Interface mutations in a nanobody against a DUF3791 protein

The target is a DUF3791 domain-containing protein from Bacteroidales, possibly represented here by a single domain. Its binding site is a mostly helical surface that mixes aromatic, acidic and polar side chains. The binder is a nanobody of 126 residues, with numbering sequential along each chain.

Target sequence: MSLRISSDEELKTIFVSSCIETVANHLECSASDVYLRMQRVGFIEGYIWKYYDTLHTQSREYVLDDVLEALNNWEKVKITNNKDT

Starting nanobody: EVQLQASGGGLVQAGGSLRLSCAASGRTFGVNALAWFRQAPGKEREFVTAIRWSDGKTSYTDSVKGRFTISRDNAKNTVYLEMNSLKPEDTAVYYCATAPPVGFHLLLHPEHAEYWGQGTQVTVSS

The predicted pose of the binder on its target:
């Protein structure tokens, strides 16, 4: 038996999807709604991807609490900075 | 830009108490958590405690649990660290830090902090 070793980008993409699903389940909304919410403010690349090395080693409860808080924080900053466009 | 001003350090005998303050100013919109770190001579900067603005959630490193208490005053954008039963091992420069919009959990790691106060020296004599 051999295991396929995934690229770093593939592993981060899987983790991003897991975060989106976990948040969607918690908020009782669709994964698409969560994705669009995150995409609107650049959260996927700017946060989940950037901090992957720390986040992916943490428990599901840690990641959910962190990601929910950080997304709200991110929206406050990004929406405020972009409101004049 | 967030500016952090840490104060309250000093010299105290073992078993004594000190109260540190960290006041945030500047662009404080979005500050959501504040952490205290400390660095003893010849050692790496280590996490001490943190508090989250929204719900008051706290975290403490094991060596200070039961002796240190973190609190906040939202009206003043200020966080306090009450240090009781101080030990010589608590001797260090204490720094407050934040990293909006990074959340409470990542702030527990000093490599994720972006804004640092100037340190305040705490010296505990035996």
């Amino acid at each position: 038996m051999s295991l396929r070793i995934s690229s770093d980008e593939e592993l981060k993409t899987i983790f991003v999807s897991s975060c989106i699903e976990t948040v969607a389940n918690h908020l009782e909304c669709s994964a698409s709604d969560v994705y669009l919410r995150m995409q609107r403010v650049g959260f996927i690349e700017g946060y989940i991807w950037k901090y992957y090395d720390t986040l992916h080693t943490q428990s599901r409860e840690y990641v959910l609490d962190d990601v929910l808080e950080a997304l709200n924080n991110w929206e406050k900053v990004k929406i405020t900075n972009n409101k004049d466009t | 830009e967030v500016q952090l001003q840490a104060s309250g350090g000093g010299l105290v005998q073992a078993g004594g108490s000190l109260r540190l303050s960290c006041a945030a100013s500047g662009r404080t919109f979005g500050v959501n958590a504040l952490a205290w770190f400390r660095q003893a001579p010849g050692k790496e900067r280590e996490f001490v405690t943190a508090i989250r603005w929204s719900d008051g959630k706290t975290s403490y490193t094991d060596s200070v649990k039961g002796r240190f208490t973190i609190s906040r005053d939202n009206a003043k954008n200020t966080v306090y660290l009450e240090m009781n039963s101080l030990k010589p091992e608590d001797t260090a420069v204490y720094y407050c830090a934040t990293a909006p919009p990074v959340g409470f959990h990542l702030l527990l790691h000093p490599e994720h902090a972006e804004y640092w106060g100037q340190g305040t020296q705490v010296t505990v004599s035996s």

None of these nanobodies has been made or assayed, so every structure and binding effect is a prediction. Each step mutates the best nanobody so far, the incumbent, and is compared with it. The starting design meets the target mainly through CDR3, with further contacts from CDR1 and CDR2.

Step 1. With tryptophan in place of both Phe29 and Val102, and lysine in place of Arg52, predicted affinity falls sharply. In the incumbent, Phe29 (CDR1) rests on target Lys76, Val102 (CDR3) on target Tyr51, and Arg52 (CDR2) forms salt bridges with target Asp65 and Glu69. Lysine keeps the charge but may span these acids less well. The variant cannot be placed reliably, so its contacts are unknown.

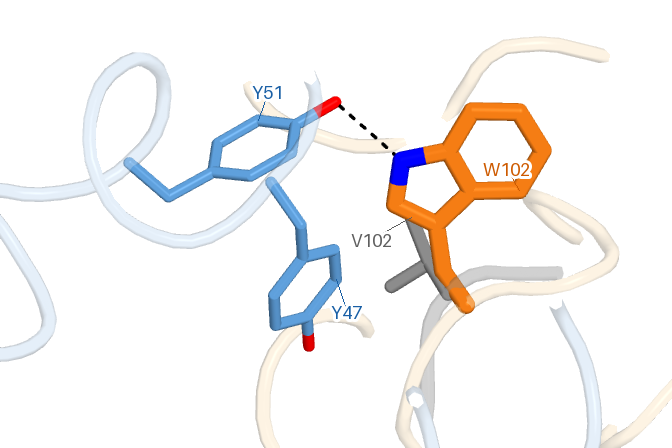
Tryptophan in place of Val102 near target Tyr47 and Tyr51, with the old side chain gray, the new one orange and the target's residues blue. Throughout, dashed lines are the polar contacts of just the one model drawn; the text goes by what most predictions agree on, which may be fewer bonds.

Step 2. Serine in place of Arg52 and tyrosine in place of Phe104 lower predicted affinity. No dependable pose emerges, but serine has no charge with which to replace the salt bridges. Phe104, in CDR3, has a backbone hydrogen bond to target Glu69, which tyrosine could in principle keep.

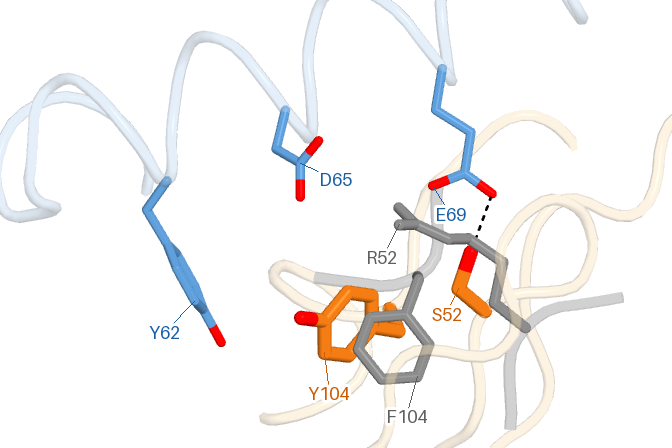
Serine at 52 and tyrosine at 104, with target Tyr62, Asp65 and Glu69.

Step 3. Predicted affinity falls with asparagine in place of Lys57, tryptophan in place of Val102 and lysine in place of Phe104. Lys57, in CDR2, only grazes target Asp65 in the incumbent. Tryptophan may be too bulky for valine's place against target Tyr51, although the uncertain pose leaves this unconfirmed.

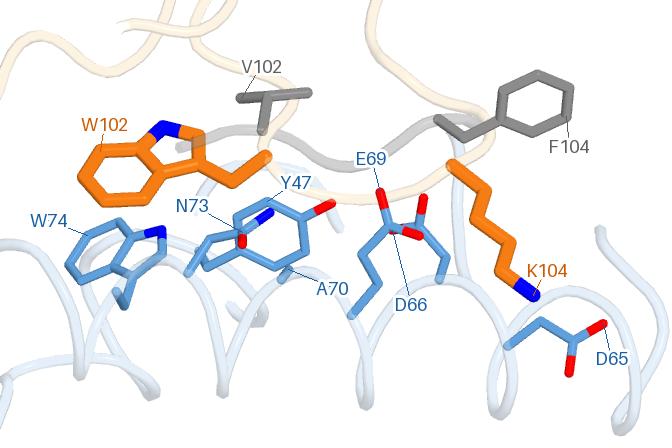
Tryptophan at 102 and lysine at 104, with target residues including Tyr47, Asp66 and Glu69.

Step 4. Isoleucine in place of Phe29 and leucine in place of Gly103 bring a large fall in predicted affinity. The incumbent's Gly103, in CDR3, skims target Tyr47, Asp66, Glu69 and Asn73. Any side chain here might crowd those neighbours, but there is no trustworthy model to separate this from the mutation at 29.

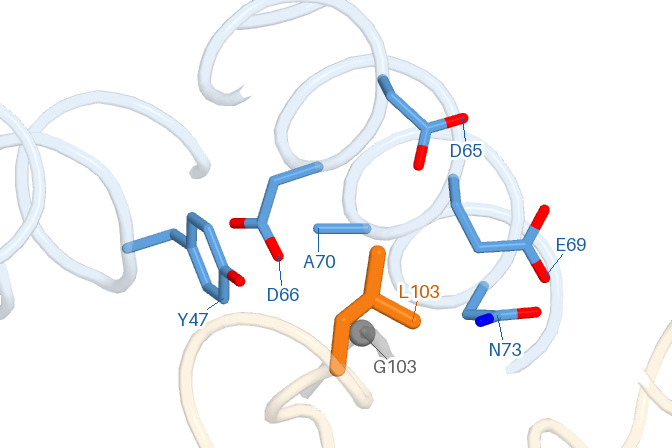
Leucine at 103, with target residues including Tyr47, Asp66, Glu69 and Asn73.

Step 5. Given tyrosine in place of Arg52 and methionine in place of Phe104, predicted affinity falls steeply. The binding geometry is unresolved. Tyrosine can donate a hydrogen bond, yet it lacks the positive charge that suits target Asp65 and Glu69.

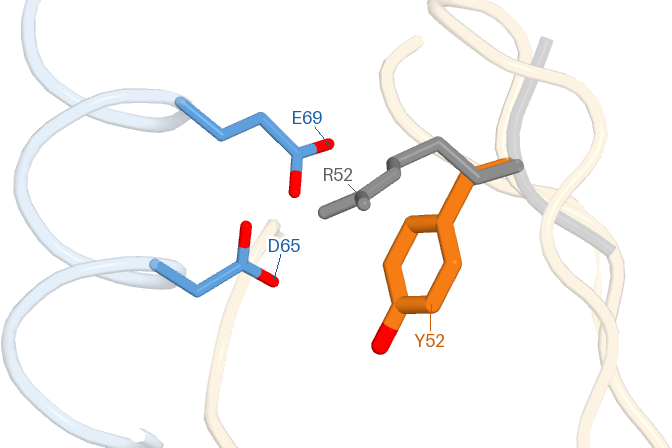
Tyrosine at 52 near target Asp65 and Glu69, with the variant laid onto the earlier design's pose.

Step 6. Glutamate in place of Phe29, with tyrosine in place of both Asn32 and Arg52, reduces predicted affinity. The mutations replace the ring against target Lys76, the CDR1 amide that hydrogen-bonds to target Asn73, and the arginine's charge. Without a settled pose, their effects cannot be told apart.

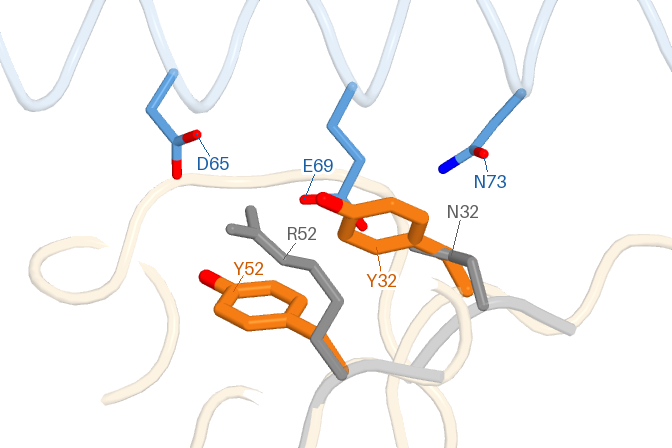
Tyrosines at 32 and 52 near target Asp65, Glu69 and Asn73, superposed on the earlier design's pose.

Step 7. For isoleucine in place of both Arg52 and Val102, glutamate in place of Lys57 and asparagine in place of Phe104, predicted affinity falls. The modelled placement is unreliable. CDR2 loses positive charge and gains an acid near target Asp65, so poorer charge matching is a plausible cause.

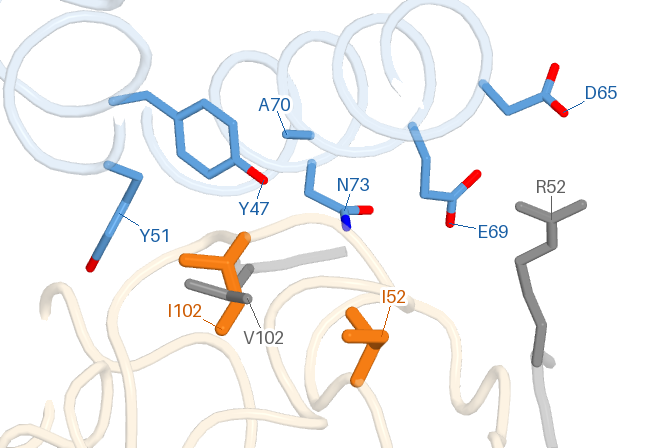
Isoleucines at 52 and 102, with target residues including Tyr51, Asp65 and Glu69.

Step 8. Threonine in place of Asn32 and tyrosine in place of His105 cause predicted affinity to fall. The incumbent's His105, in CDR3, lies against target Tyr62, Asp65 and Asp66, hydrogen-bonding to Asp65 and, through a backbone bond, to Tyr62. A larger ring may fit poorly, and threonine may not reach target Asn73, though no firm pose supports either idea.

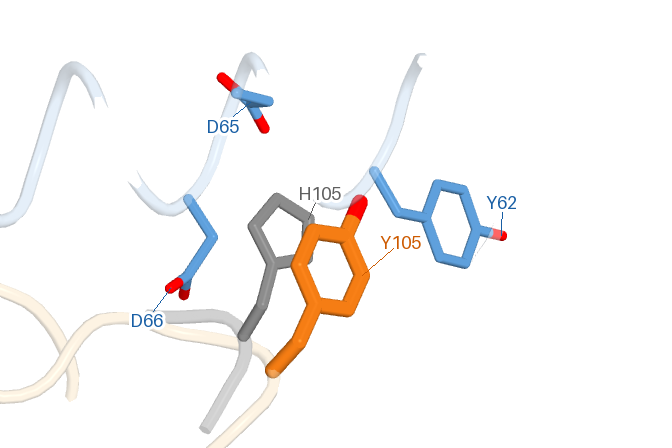
Tyrosine at 105, with target Tyr62, Asp65 and Asp66.

Step 9. Predicted affinity falls with glutamine in place of Pro101 and glycine in place of Leu106, both in CDR3. Proline packs on target Asn73 and Trp74, with a backbone hydrogen bond to Asn73; glutamine shifts that bond to Trp74 and packs on Trp74 and Val77. Glycine makes a backbone bond to target Asp66 but gives up leucine's packing on target Tyr47, Tyr51, Thr54 and Leu55, probably the costlier change. The binder's Arg52 also loses its salt bridge to target Asp65 and its packing on Glu69, and Val102 leaves target Tyr51.

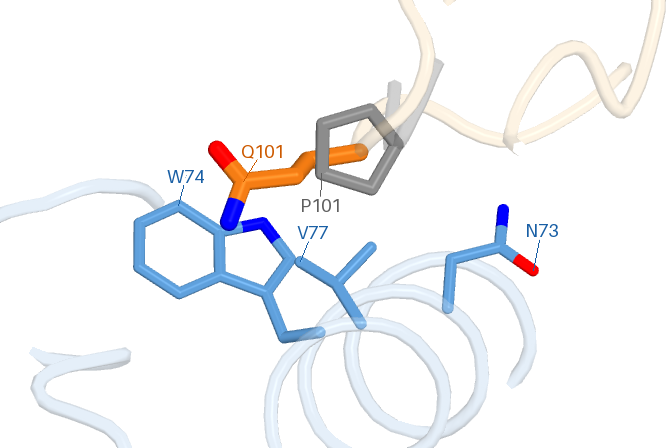
Glutamine at 101, with target Asn73, Trp74 and Val77.

Step 10. Arginine in place of Phe29, aspartate in place of Gly103 and phenylalanine in place of Leu106 produce a steep fall in predicted affinity. No credible complex results. Aspartate could be repelled by target Asp66 and Glu69, and phenylalanine may not fit where leucine sits.

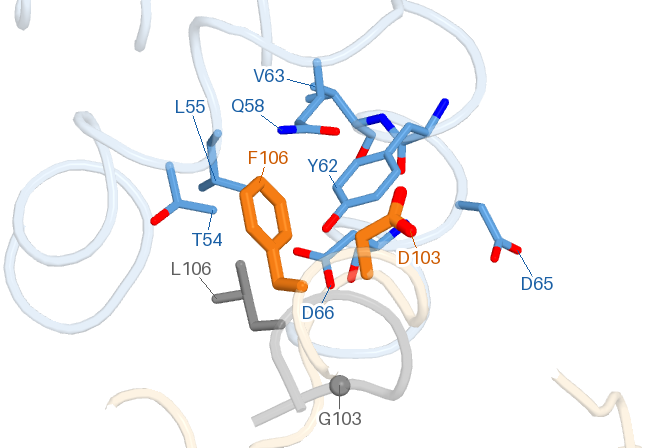
Aspartate at 103 and phenylalanine at 106, overlaid on the earlier design's pose, with target residues including Leu55, Tyr62 and Asp66.

Step 11. With tyrosine in place of Phe29 and glutamate in place of Leu106, predicted affinity falls. Tyrosine adds only a hydroxyl, whereas glutamate brings charge to the largely nonpolar patch that leucine covers. The latter seems more damaging, but the pose is too uncertain to tell.

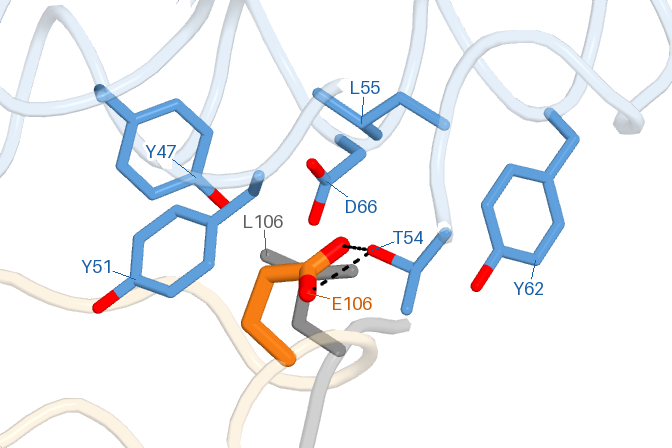
Glutamate at 106, with target residues including Tyr47, Tyr51, Thr54 and Leu55.

Step 12. Methionine in place of Phe29, leucine in place of Asn32, phenylalanine in place of Gly103 and isoleucine in place of Leu106 lower predicted affinity greatly. The variant has no convincing placement. Possible causes include a ring in glycine's narrow space and isoleucine's different branching against the target's tyrosines.

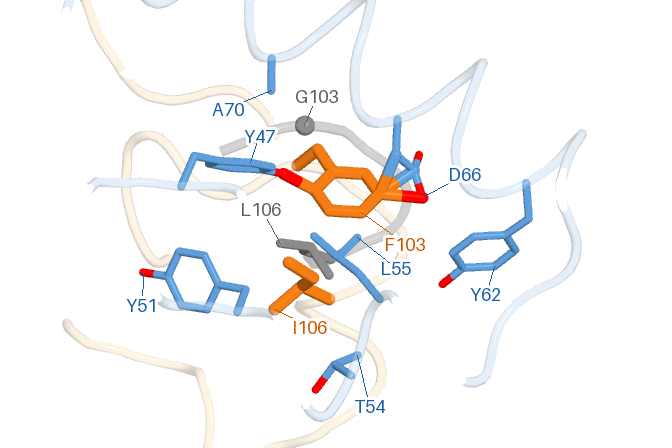
Phenylalanine at 103 and isoleucine at 106, with target residues including Tyr47, Tyr51 and Asp66.

Step 13. Predicted affinity falls sharply with leucine in place of Asn32 and serine in place of Phe104. Leucine cannot reproduce the amide's hydrogen bond to target Asn73, and serine might alter the loop's shape near target Glu69. Both ideas are tentative because the pose is undetermined.

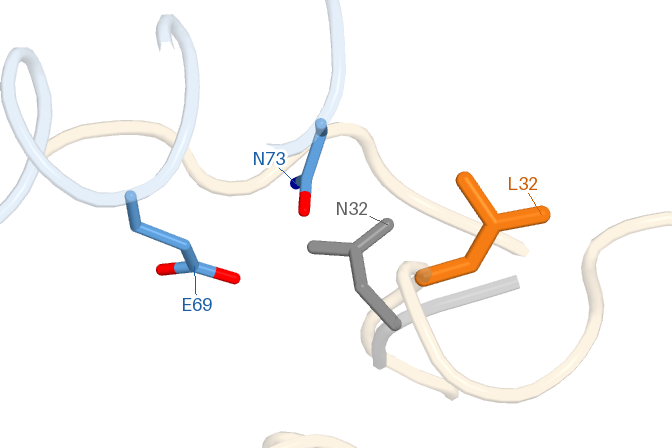
Leucine at 32 near target Glu69 and Asn73, superposed on the earlier design's pose.

Step 14. With glutamine in place of Pro101, leucine in place of Val102 and arginine in place of Leu108, predicted affinity rises, and this variant becomes the incumbent. Gln101 engages target Trp74 and Val77 as in step 9, now with the binder's Leu106 intact. Leu102 keeps the packing on target Tyr51, while position 108 has no persistent contact before or after. Elsewhere, Lys57 gains a salt bridge to target Asp65, and Gly103 and Phe104 gain backbone hydrogen bonds to target Tyr47 and Asp66, respectively. CDR3 may be better seated, though no single mutation can be credited.

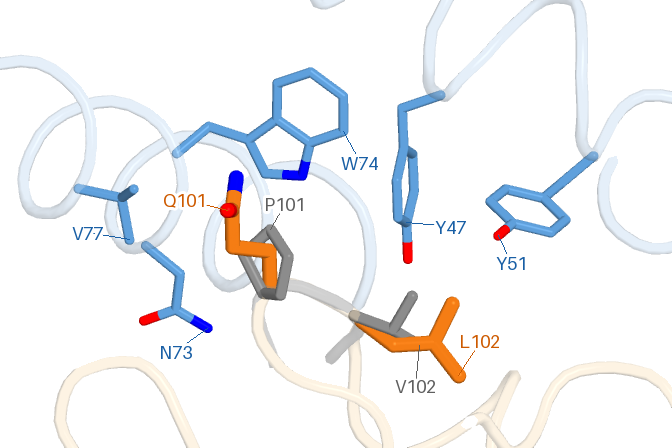
Glutamine at 101 and leucine at 102, with target Tyr47, Tyr51, Asn73, Trp74 and Val77.

Step 15. Methionine in place of Leu34 (CDR1) and leucine in place of Trp53 (CDR2) raise predicted affinity, and both are carried forward. Neither position touches the target consistently in either design, so contacts do not explain the gain.

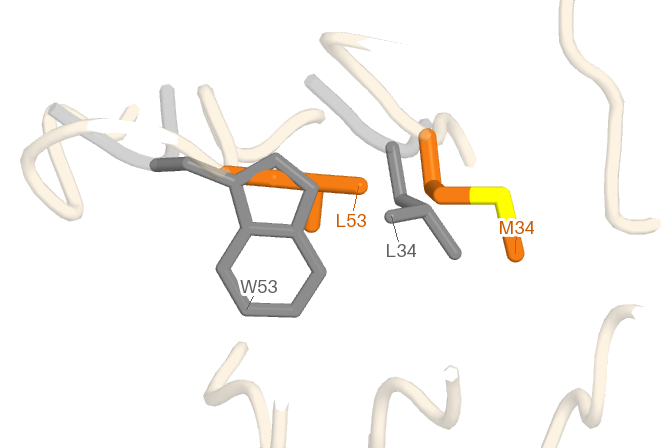
Methionine at 34 and leucine at 53, with no target residue close enough to be drawn.

Step 16. For leucine in place of Phe29, asparagine in place of Lys57, glutamate in place of Phe104 and arginine in place of Glu114, predicted affinity rises, giving a new incumbent. Phe29 by now lies on target Lys76, Val77 and Thr80; the smaller leucine keeps Val77 and Thr80. Asn57 gives up what has again become a marginal contact with target Asp65, Glu104 retains the backbone bond to target Glu69, and CDR3 position 114 still has no steady contact. These changes do not account for the rise.

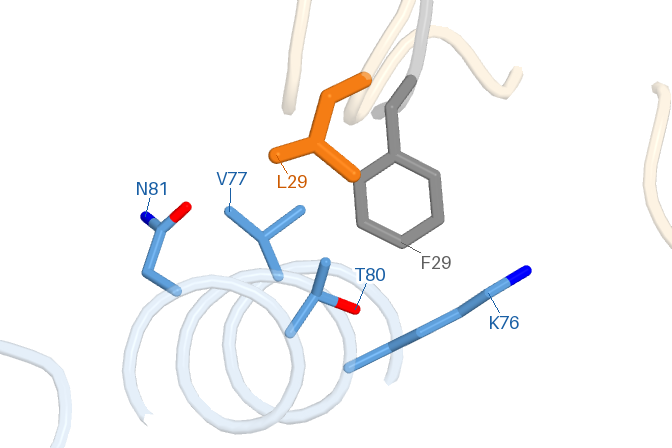
Leucine at 29, with target Lys76, Val77, Thr80 and Asn81.

Step 17. Serine in place of Gly30, leucine in place of Gln101 and isoleucine in place of Leu102 make predicted affinity fall, so the incumbent stays. Leu101 preserves glutamine's contacts, and Ile102 packs on target Tyr47 as well as Tyr51. Gly30's backbone bond to target Asn73, however, gives way to serine brushing Val77. Although the binder's Asn32 regains its hold on Asn73, Leu29 leaves target Thr80, and Gly103 and Glu104 lose their backbone bonds to target Tyr47 and Glu69. Those bonds may matter more than the added packing.

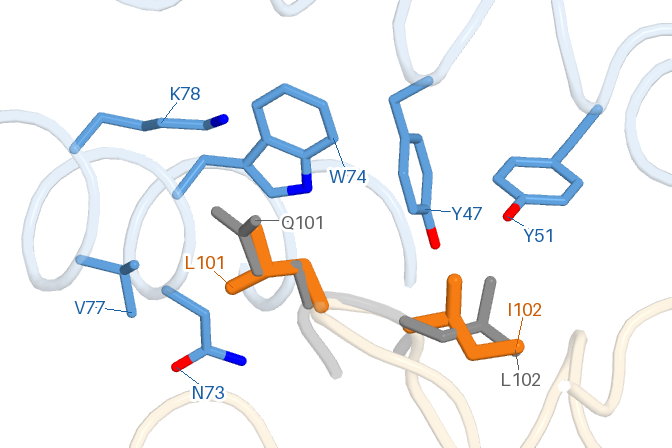
Leucine at 101 and isoleucine at 102, with target residues including Tyr47, Tyr51, Trp74 and Val77.

The best design overall is that of step 16, which also carries the mutations of steps 14 and 15. Its interface is modelled with confidence, and its predicted affinity is far above that of the start.

Final nanobody: EVQLQASGGGLVQAGGSLRLSCAASGRTLGVNAMAWFRQAPGKEREFVTAIRLSDGNTSYTDSVKGRFTISRDNAKNTVYLEMNSLKPEDTAVYYCATAPQLGEHLLRHPEHARYWGQGTQVTVSS

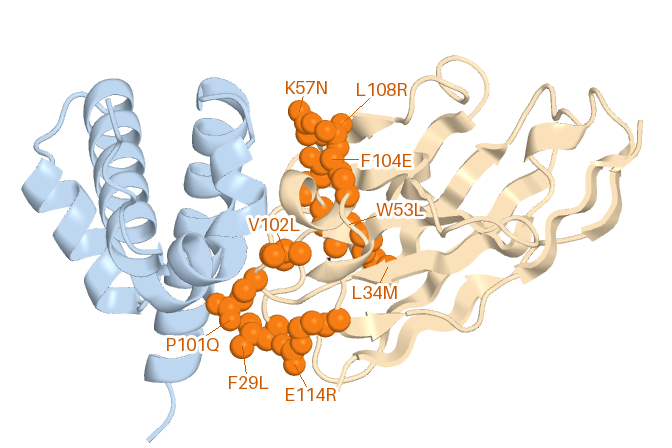
The whole final complex, with the target pale blue, the binder pale orange and the side chains that differ from the start as orange spheres.

The predictions favor a binder that meets this target's acids with positive or hydrogen-bonding groups and its aromatic surface with moderately sized side chains. Arg52 and His105 address the acidic region around target Asp65, Asp66 and Glu69. Leu106 covers target Tyr47, Tyr51, Thr54 and Leu55, supported by Leu102 and His112 on Tyr51 and by His109 and His112 on Thr54. Gln101 lies on target Trp74 and Val77, and Leu29 on Val77 and Thr80. Glycines at 30 and 103 make backbone hydrogen bonds, as does position 104, which can carry glutamate despite the nearby acids.

The predictions argue against replacing Arg52, His105 or Leu106, adding a side chain at 103, or placing tryptophan at 102. Variants that replace Asn32 also fare poorly, although it has no steady contact in the final complex. Because every mutation comes with others, these preferences are inferred from combinations.